# A nanobody against the ribonuclease P protein component

The nanobody covers a surface of the Bacillota ribonuclease P protein component where helices meet a set of strands. The strands present valines and a tyrosine, while the helices add another tyrosine, a threonine and positively charged side chains.

Target sequence: MKLYHSICENRDFRRLYTRGKSVVGRTLVTYAGRNREGCVRIGITTGKKVGNAVLRNRSRRIIREAFRTLAPRIKKGTDLIFVARTKTAYIKSTELLPEMEKQLRKIGVINFEKEG

Starting nanobody: QVQLVESGGGLVQTGGSLRLSCAASGRTADVYGSGWFRQAPGKEREFVSSILSFIDFPFYANSVKGRFTISRDNAKNTVYLQMNSLKAEDTAVYYCAASKSPRAIEPDENEYAYWGQGTQVTVSS

In silico complex, binder last:
Amino acid sequence: MKLYHSICENRDFRRLYTRGKSVVGRTLVTYAGRNREGCVRIGITTGKKVGNAVLRNRSRRIIREAFRTLAPRIKKGTDLIFVARTKTAYIKSTELLPEMEKQLRKIGVINFEKEG
Amino acid sequence: QVQLVESGGGLVQTGGSLRLSCAASGRTADVYGSGWFRQAPGKEREFVSSILSFIDFPFYANSVKGRFTISRDNAKNTVYLQMNSLKAEDTAVYYCAASKSPRAIEPDENEYAYWGQGTQVTVSS
């Protein structure tokens, strides 16, 4: 059981940046593509514009926490890259969650909510 | 609604350096990609380099890797192309281009919505 794995290869990041579907928001950018692994893989990118190491690490944690809630609903065989924006570190993961879900719905990689 | 103005072109000897600038103005909020293309006399326009505004992942044509460096100053809405070790083959009109796509756009000039007027770079021996 893991619900998702990390994207580790630079070539996979490059592929998603160049050929993936994408959605831009104020606090998050999402890239998505298919993989042949049959699992869900994610990467999280924080560029220089996000700030120092503290702000970059905070942005990563906020994104990871929001994604953990949505992970069970991601279609298998999906690669995702989440990119922090400058404002990402200044919101709570509970505030990022609806934006992330909206972006994932636009891309079409998220299943309907689970009903108990 | 976005205007791009190139500067920094000129005449330089083989082995020399130039730095091109591309200043963007107007409605730049949804411009996410910037790139440089060039066109030599009698040739088709070709991709040189590109960069996105929110990730540190520049792209280069193979012919310029290791010699050219693209960078961006977001506060000035300006993209730079540092060209070192210039060769006669680098002689061309260099065009700045801007994209509304958040994807990194390597060779497909059709993805660029805005173009500058071009600046001449001439490399002589």
């Amino acid at each position: 059981m893991k619900l998702y794995h990390s994207i580790c290869e630079n070539r996979d990041f490059r592929r998603l940046y160049t050929r993936g579907k994408s959605v831009v928001g104020r606090t998050l950018v999402t890239y998505a593509g298919r993989n042949r692994e049959g699992c869900v893989r994610i990467g999280i990118t924080t560029g220089k514009k996000v700030g120092n190491a503290v702000l970059r690490n905070r942005s990563r944690r906020i994104i990871r926490e929001a994604f953990r809630t949505l992970a069970p609903r991601i279609k298998k065989g999906t690669d995702l890259i989440f990119v922090a924006r400058t404002k990402t570190a200044y919101i709570k993961s509970t505030e990022l969650l609806p934006e992330m879900e909206k972006q994932l719905r636009k891309i079409g990689v998220i299943n309907f909510e689970k009903e108990g | 609604q976005v205007q791009l103005v190139e500067s920094g072109g000129g005449l330089v000897q083989t082995g020399g350096s130039l730095r091109l600038s591309c200043a963007a103005s107007g409605r730049t909020a949804d411009v996410y990609g910037s790139g440089w293309f060039r066109q030599a006399p009698g040739k088709e326009r070709e991709f040189v380099s590109s960069i996105l505004s929110f990730i540190d992942f520049p792209f280069y044509a193979n012919s310029v890797k290791g010699r050219f460096t693209i960078s961006r100053d977001n506060a000035k809405n300006t993209v730079y192309l540092q060209m070192n070790s210039l060769k006669a083959e680098d002689t061309a009109v260099y065009y700045c281009a801007a994209s509304k796509s958040p994807r990194a756009i390597e060779p497909d000039e059709n993805e660029y919505a805005y173009w500058g007027q071009g600046t001449q770079v001439t490399v002589s021996s």

All structures and binding effects here are computed, and none comes from an experiment. Residues are numbered sequentially along each chain, without an antibody numbering scheme. Each mutant is made from the running best and compared with it.

## 1. Positions 53 and 104

S to L at position 53 in CDR2, together with A to L at position 104 in CDR3, gives a predicted gain. Binder S53 has a backbone hydrogen bond with target K49, whereas L53 has no lasting partner. L104 keeps the backbone-to-backbone hydrogen bond with target Y17 and now rests against Y17 and T18, and binder L52 also reaches Y17. The added nonpolar contact may explain the gain, but neither edit is tested alone. Both are carried forward.

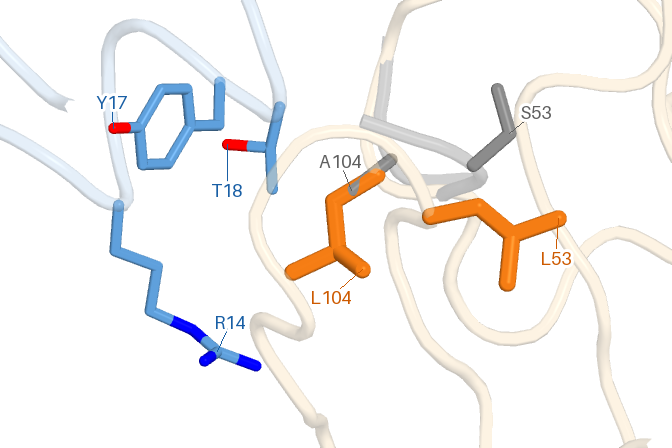
S to L at position 53 and A to L at position 104, with old side chains gray, new ones orange, and target R14, Y17 and T18 blue. Here and below, any dashes link polar atoms that lie close in one sampled model; a bond that most other predictions lack is treated as absent in the text.

## 2. Position 106

With E to F at position 106 in CDR3, computed binding goes up. The glutamate forms a salt bridge with target R14 and touches target T18, and the phenylalanine keeps only the T18 contact. An exposed salt bridge competes with water, so covering the threonine with a ring may be worth more. F106 joins the running best.

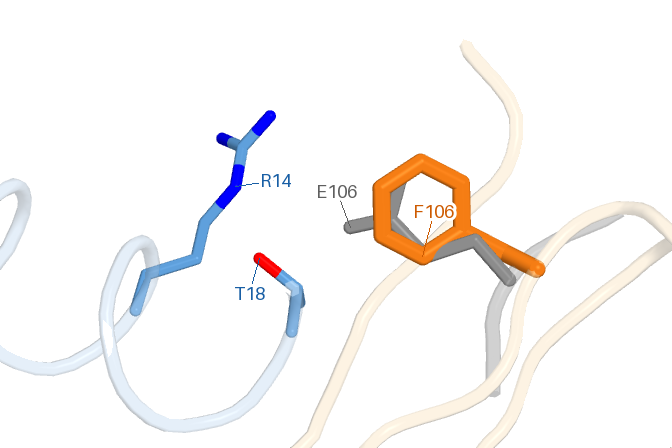
E to F at position 106, with target R14 and T18.

## 3. Position 57

F to M at position 57 in CDR2 is predicted to stabilize the complex. The ring lies against target N10, R14 and Y17, while methionine meets only Y17. Elsewhere, binder P102 picks up target S22, and binder L104 stops packing against Y17. A flexible side chain may fit more easily here, although the contacts do not clearly explain the gain. M57 is kept.

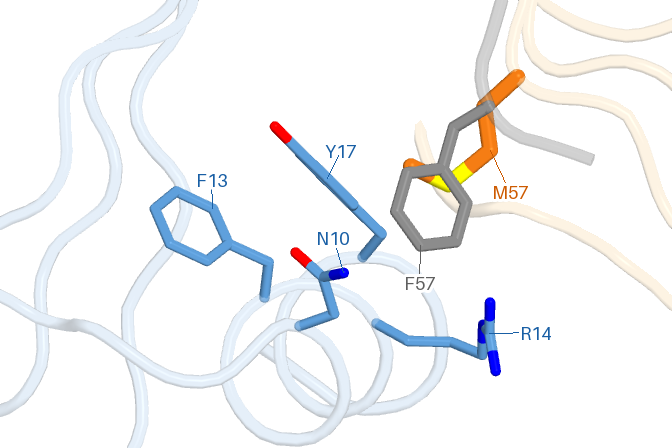
F to M at position 57, with target N10, F13, R14 and Y17.

## 4. Position 102

P to V at position 102 in CDR3 brings a large predicted loss. Valine retains proline's contact with target V24 and its backbone hydrogen bond to target Y31, but leans on Y31 in place of S22. Binder Y32 and F54 both leave V24, with F54 turning to target Y31 and V83, and binder R103 moves its hydrogen bond from the backbone of target T18 to that of G20. Proline's rigidity probably organizes these neighbouring contacts, and P102 stays.

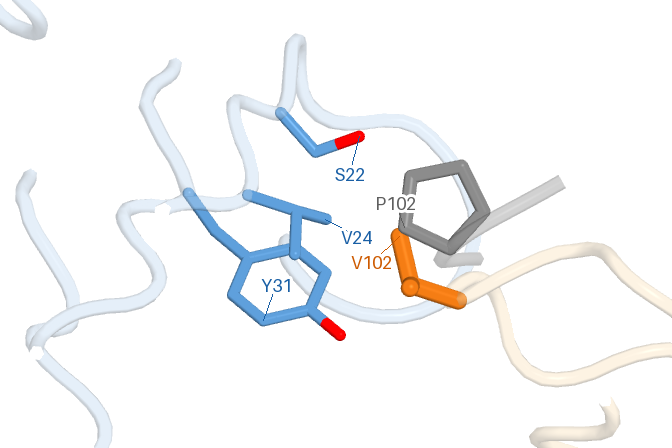
P to V at position 102, with target S22, V24 and Y31.

## 5. Position 54

F to L at position 54 in CDR2 leaves computed binding about the same. Phenylalanine covers target V24 and V29, leucine reaches only V29, and binder P102 loses target S22. A sizeable nonpolar side chain seems sufficient here, even without a ring. The running best keeps F54.

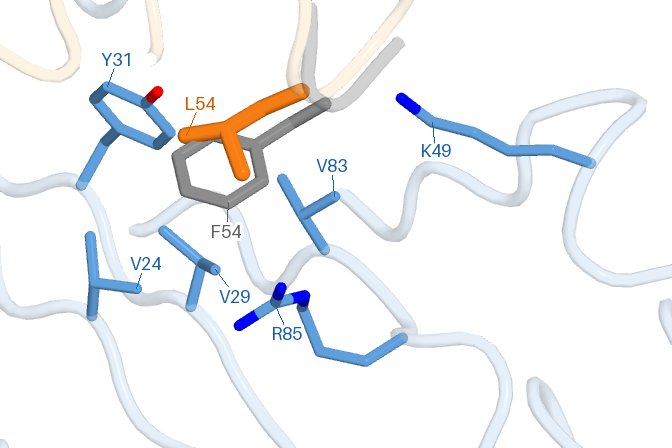
F to L at position 54, with target V24, V29, Y31, K49, V83 and R85.

## 6. Position 105

After I to G at position 105 in CDR3, the nanobody is expected to be a much weaker binder. Isoleucine has no persistent contact with the target, and glycine only grazes target T18. Binder L104 loses its packing against T18 and binder P102 loses target S22, although binder P58 gains a backbone hydrogen bond to target R14. Glycine may loosen the loop that positions its neighbours. The edit is dropped.

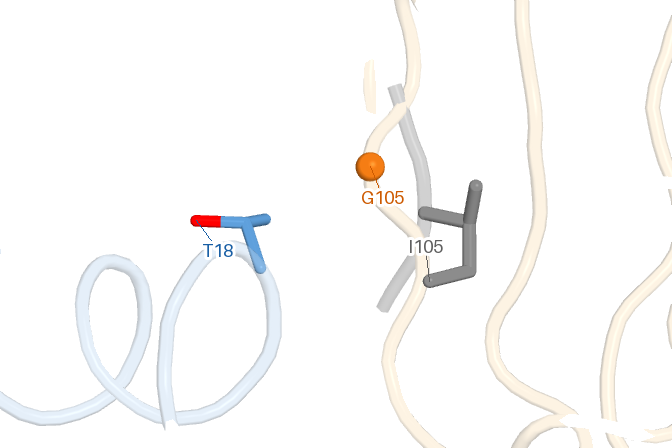
I to G at position 105 beside target T18, with the old binder overlaid on the new pose.

## 7. Position 54

Computed binding goes down sharply with F to T at position 54. Phenylalanine sits on target V24 and V29, but the threonine mutant cannot be placed reliably, so its contacts are unknown. Threonine is plausibly too short and polar for these valines. F54 remains.

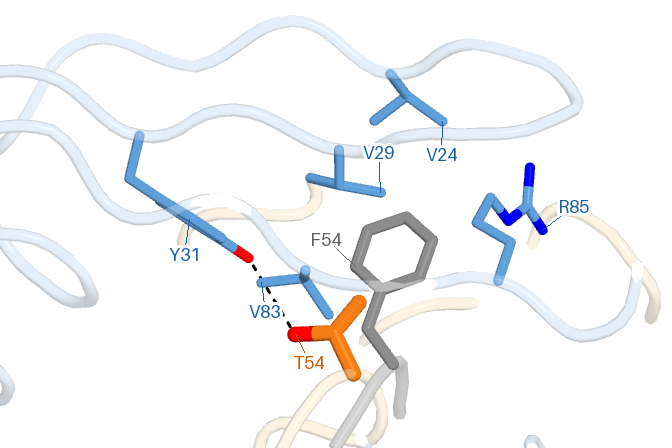
F to T at position 54, with target V24, V29, Y31, V83 and R85.

## 8. Position 104

L to S at position 104 is predicted to destabilize the complex greatly. Leucine's backbone hydrogen bond with target Y17 and its packing against target T18 give way to glancing contacts, while binder F59 comes to touch T18. Serine has the same backbone atoms, which suggests that the leucine side chain helps hold them in place. L104 is retained.

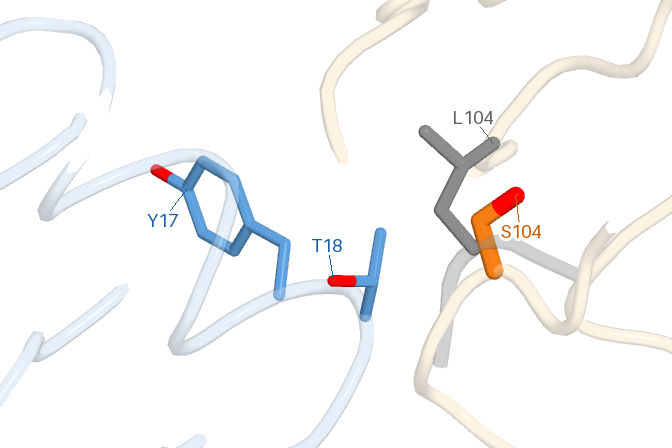
L to S at position 104, with target Y17 and T18.

## 9. Position 103

R to Y at position 103 in CDR3 produces a large predicted loss. Arginine hydrogen-bonds to the backbone of target T18, and with tyrosine the modelled arrangement is too uncertain to read. A stiff ring probably cannot replace that long, flexible donor, so R103 stays.

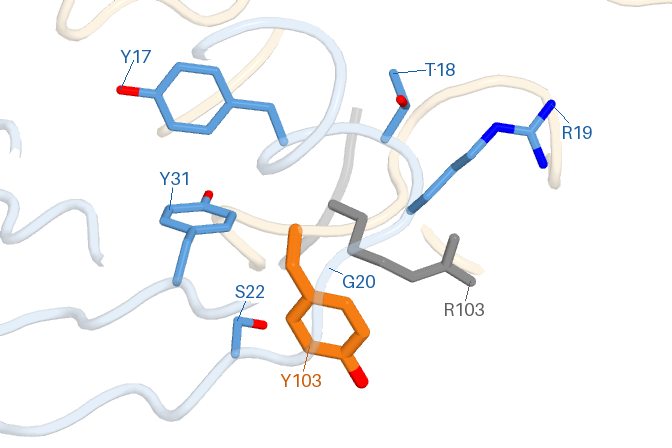
R to Y at position 103, with target Y17, T18, R19, G20, S22 and Y31.

## 10. Position 56

The mutant with D to E at position 56 in CDR2 is expected to be a weaker binder. Aspartate has no regular partner in the running best, whereas the longer glutamate reaches target K48. Binder P102 loses target S22, but that also happens without penalty in mutant 5, so the contacts leave this loss unexplained. D56 is kept.

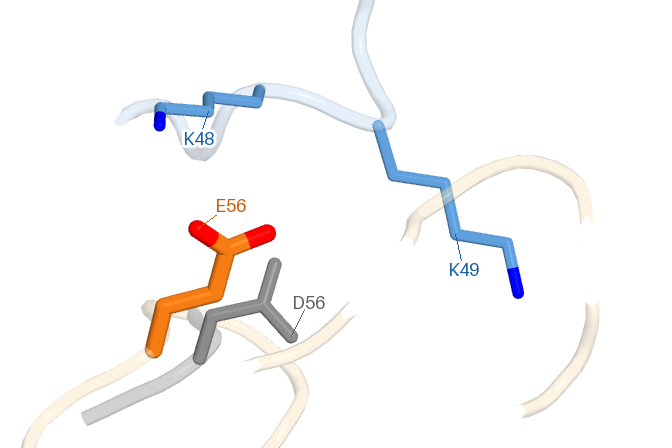
D to E at position 56, with target K48 and K49.

## 11. Position 104

L to Y at position 104 sends computed binding far down. Leucine bonds to the backbone of target Y17 and lies against T18, while tyrosine yields no trustworthy model of the complex. Its ring may be too bulky where the two backbones approach so closely. The running best is unchanged.

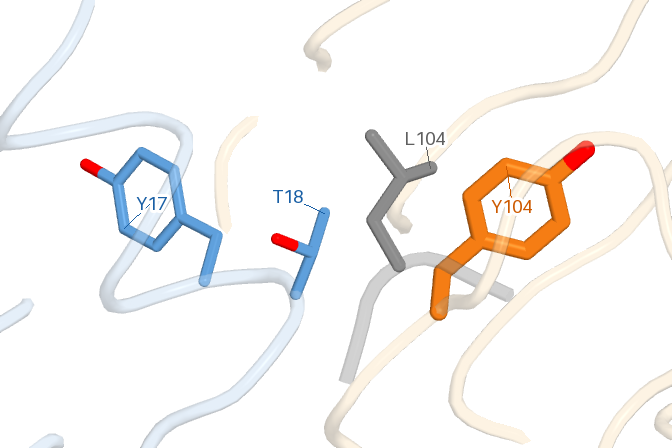
L to Y at position 104, with target Y17 and T18.

## 12. Position 54

F to Y at position 54 is predicted to destabilize the complex. The nanobody shifts, and the ring leaves target V24 and V29 for K49, R85 and T86, with a backbone-to-backbone hydrogen bond to target G47. Binder T28 and A29 gain backbone hydrogen bonds to target K49 and R85, respectively, but binder Y32 slides from V24 to V29 and binder L52 loses target Y17. The added hydroxyl may be hard to bury against valines. The edit is not kept.

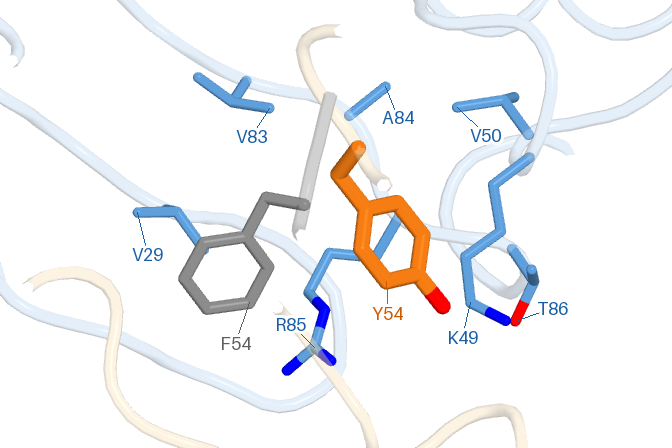
F to Y at position 54, with target V29, K49, V50, V83, A84, R85 and T86.

## 13. Position 54

For F to Q at position 54, the predicted loss is large. No dependable placement emerges to show what replaces the ring's contacts with target V24 and V29. A polar amide is probably a poor match for this patch, in line with the threonine and tyrosine results. F54 stays.

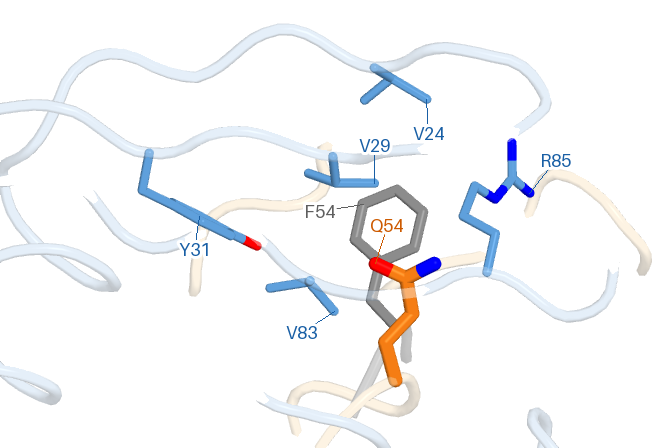
F to Q at position 54, with target V24, V29, Y31, V83 and R85.

## 14. Position 32

Y to Q at position 32 in CDR1 is expected to make a far weaker binder. Tyrosine rests on target V24, and the glutamine mutant's position on the target is unresolved. The broad ring likely covers the valine in a way that a slender polar chain cannot. Y32 is retained.

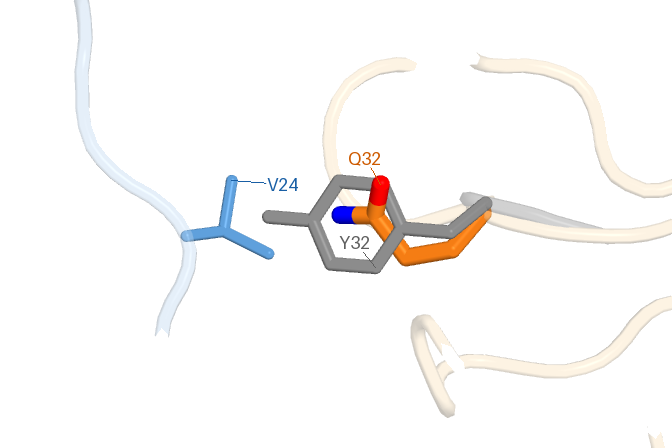
Y to Q at position 32, with target V24.

## 15. Position 52

With L to I at position 52 in CDR2, computed binding goes down steeply. Leucine touches target Y17, but the isoleucine complex cannot be modelled with confidence. The two side chains match in size, so branching nearer the backbone may be the problem. L52 remains.

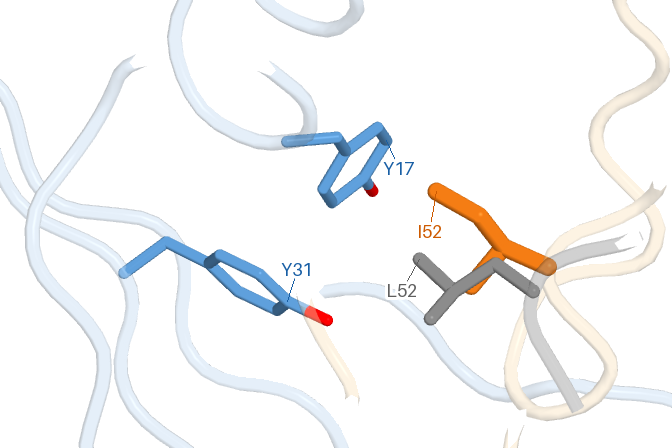
L to I at position 52, with target Y17 and Y31.

## 16. Position 56

D to T at position 56 results in a predicted loss. Neither residue holds a contact with the target, and binder P102 again loses target S22, which explains little. Since glutamate also fares worse, aspartate may offer something beyond its charge, perhaps support for the loop's shape. The edit is dropped.

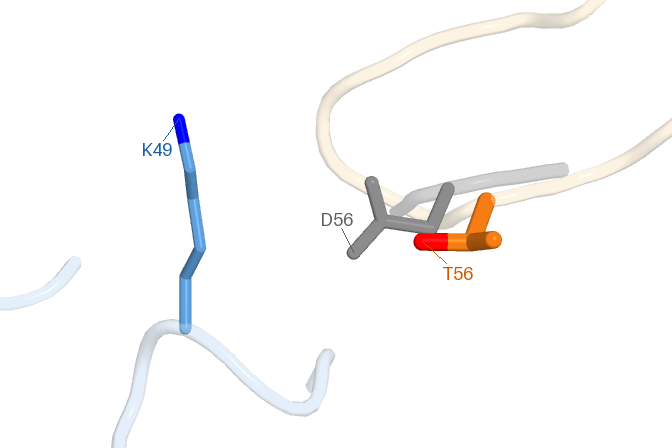
D to T at position 56, with target K49.

## 17. Positions 100 and 102

Together, K to R at position 100 and P to V at position 102, both in CDR3, are predicted to destabilize the complex severely. Neither residue at position 100 engages the target consistently. V102 again trades target S22 for packing against Y31, and binder F54 again leaves target V24 for Y31 and V83. Valine alone gives a large predicted loss in mutant 4, so it is the likely cause, and the effect of R100 is unknown. Neither edit is kept.

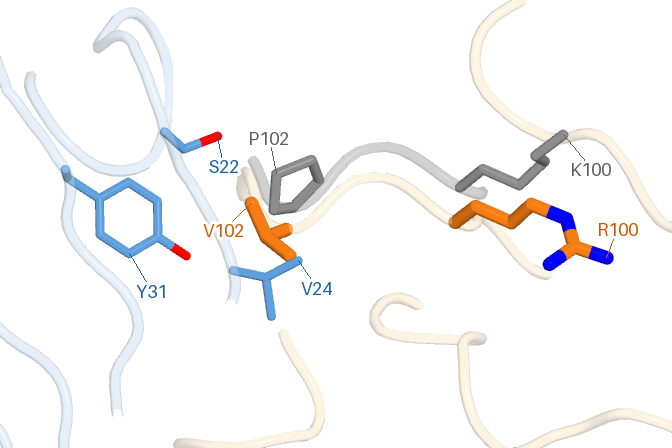
K to R at position 100 and P to V at position 102, with target S22, V24 and Y31.

## The resulting design

The best design overall is mutant 3, which carries S to L at position 53, F to M at position 57, A to L at position 104 and E to F at position 106. It is expected to be a much stronger binder than the starting nanobody, with moderate confidence in the modelled interface.

Final nanobody: QVQLVESGGGLVQTGGSLRLSCAASGRTADVYGSGWFRQAPGKEREFVSSILLFIDMPFYANSVKGRFTISRDNAKNTVYLQMNSLKAEDTAVYYCAASKSPRLIFPDENEYAYWGQGTQVTVSS

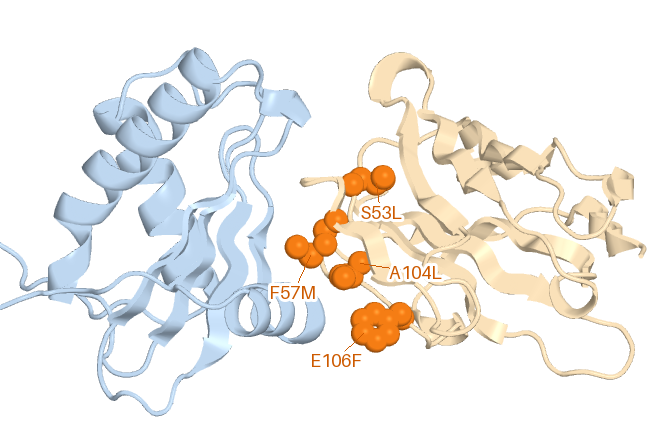
The whole final complex, with the target pale blue, the binder pale orange and side chains that differ from the start as orange spheres.

## What this target wants from a binder

The predictions favor nonpolar cover over two neighbouring patches. On the strands, binder Y32, F54 and P102 gather around target V24, with F54 also reaching V29. Position 54 suits a sizeable hydrophobe, either F or L, position 32 favors its aromatic ring, and position 102 favors rigid proline.

On the helix, binder L52, I55 and M57 surround target Y17, while binder L104 and F106 cover target T18. I55, which is never edited, also reaches target T45 and V83. Shape appears to matter here: the predictions favor leucine at 52 and 104, flexible methionine at 57, and a ring over a salt bridge at 106. Hydrogen bonds complete the fit, linking binder R103 to the backbone of target T18, and the backbones of binder P102 and L104 to target Y31 and Y17, respectively.

The predictions disfavor polar groups at 54, glutamine at 32, branching next to the backbone at 52 or 102, tyrosine at 103, and either small polar serine or bulky tyrosine at 104. They also favor keeping binder D56 and I105, which may shape their loops despite having no lasting contact with the target.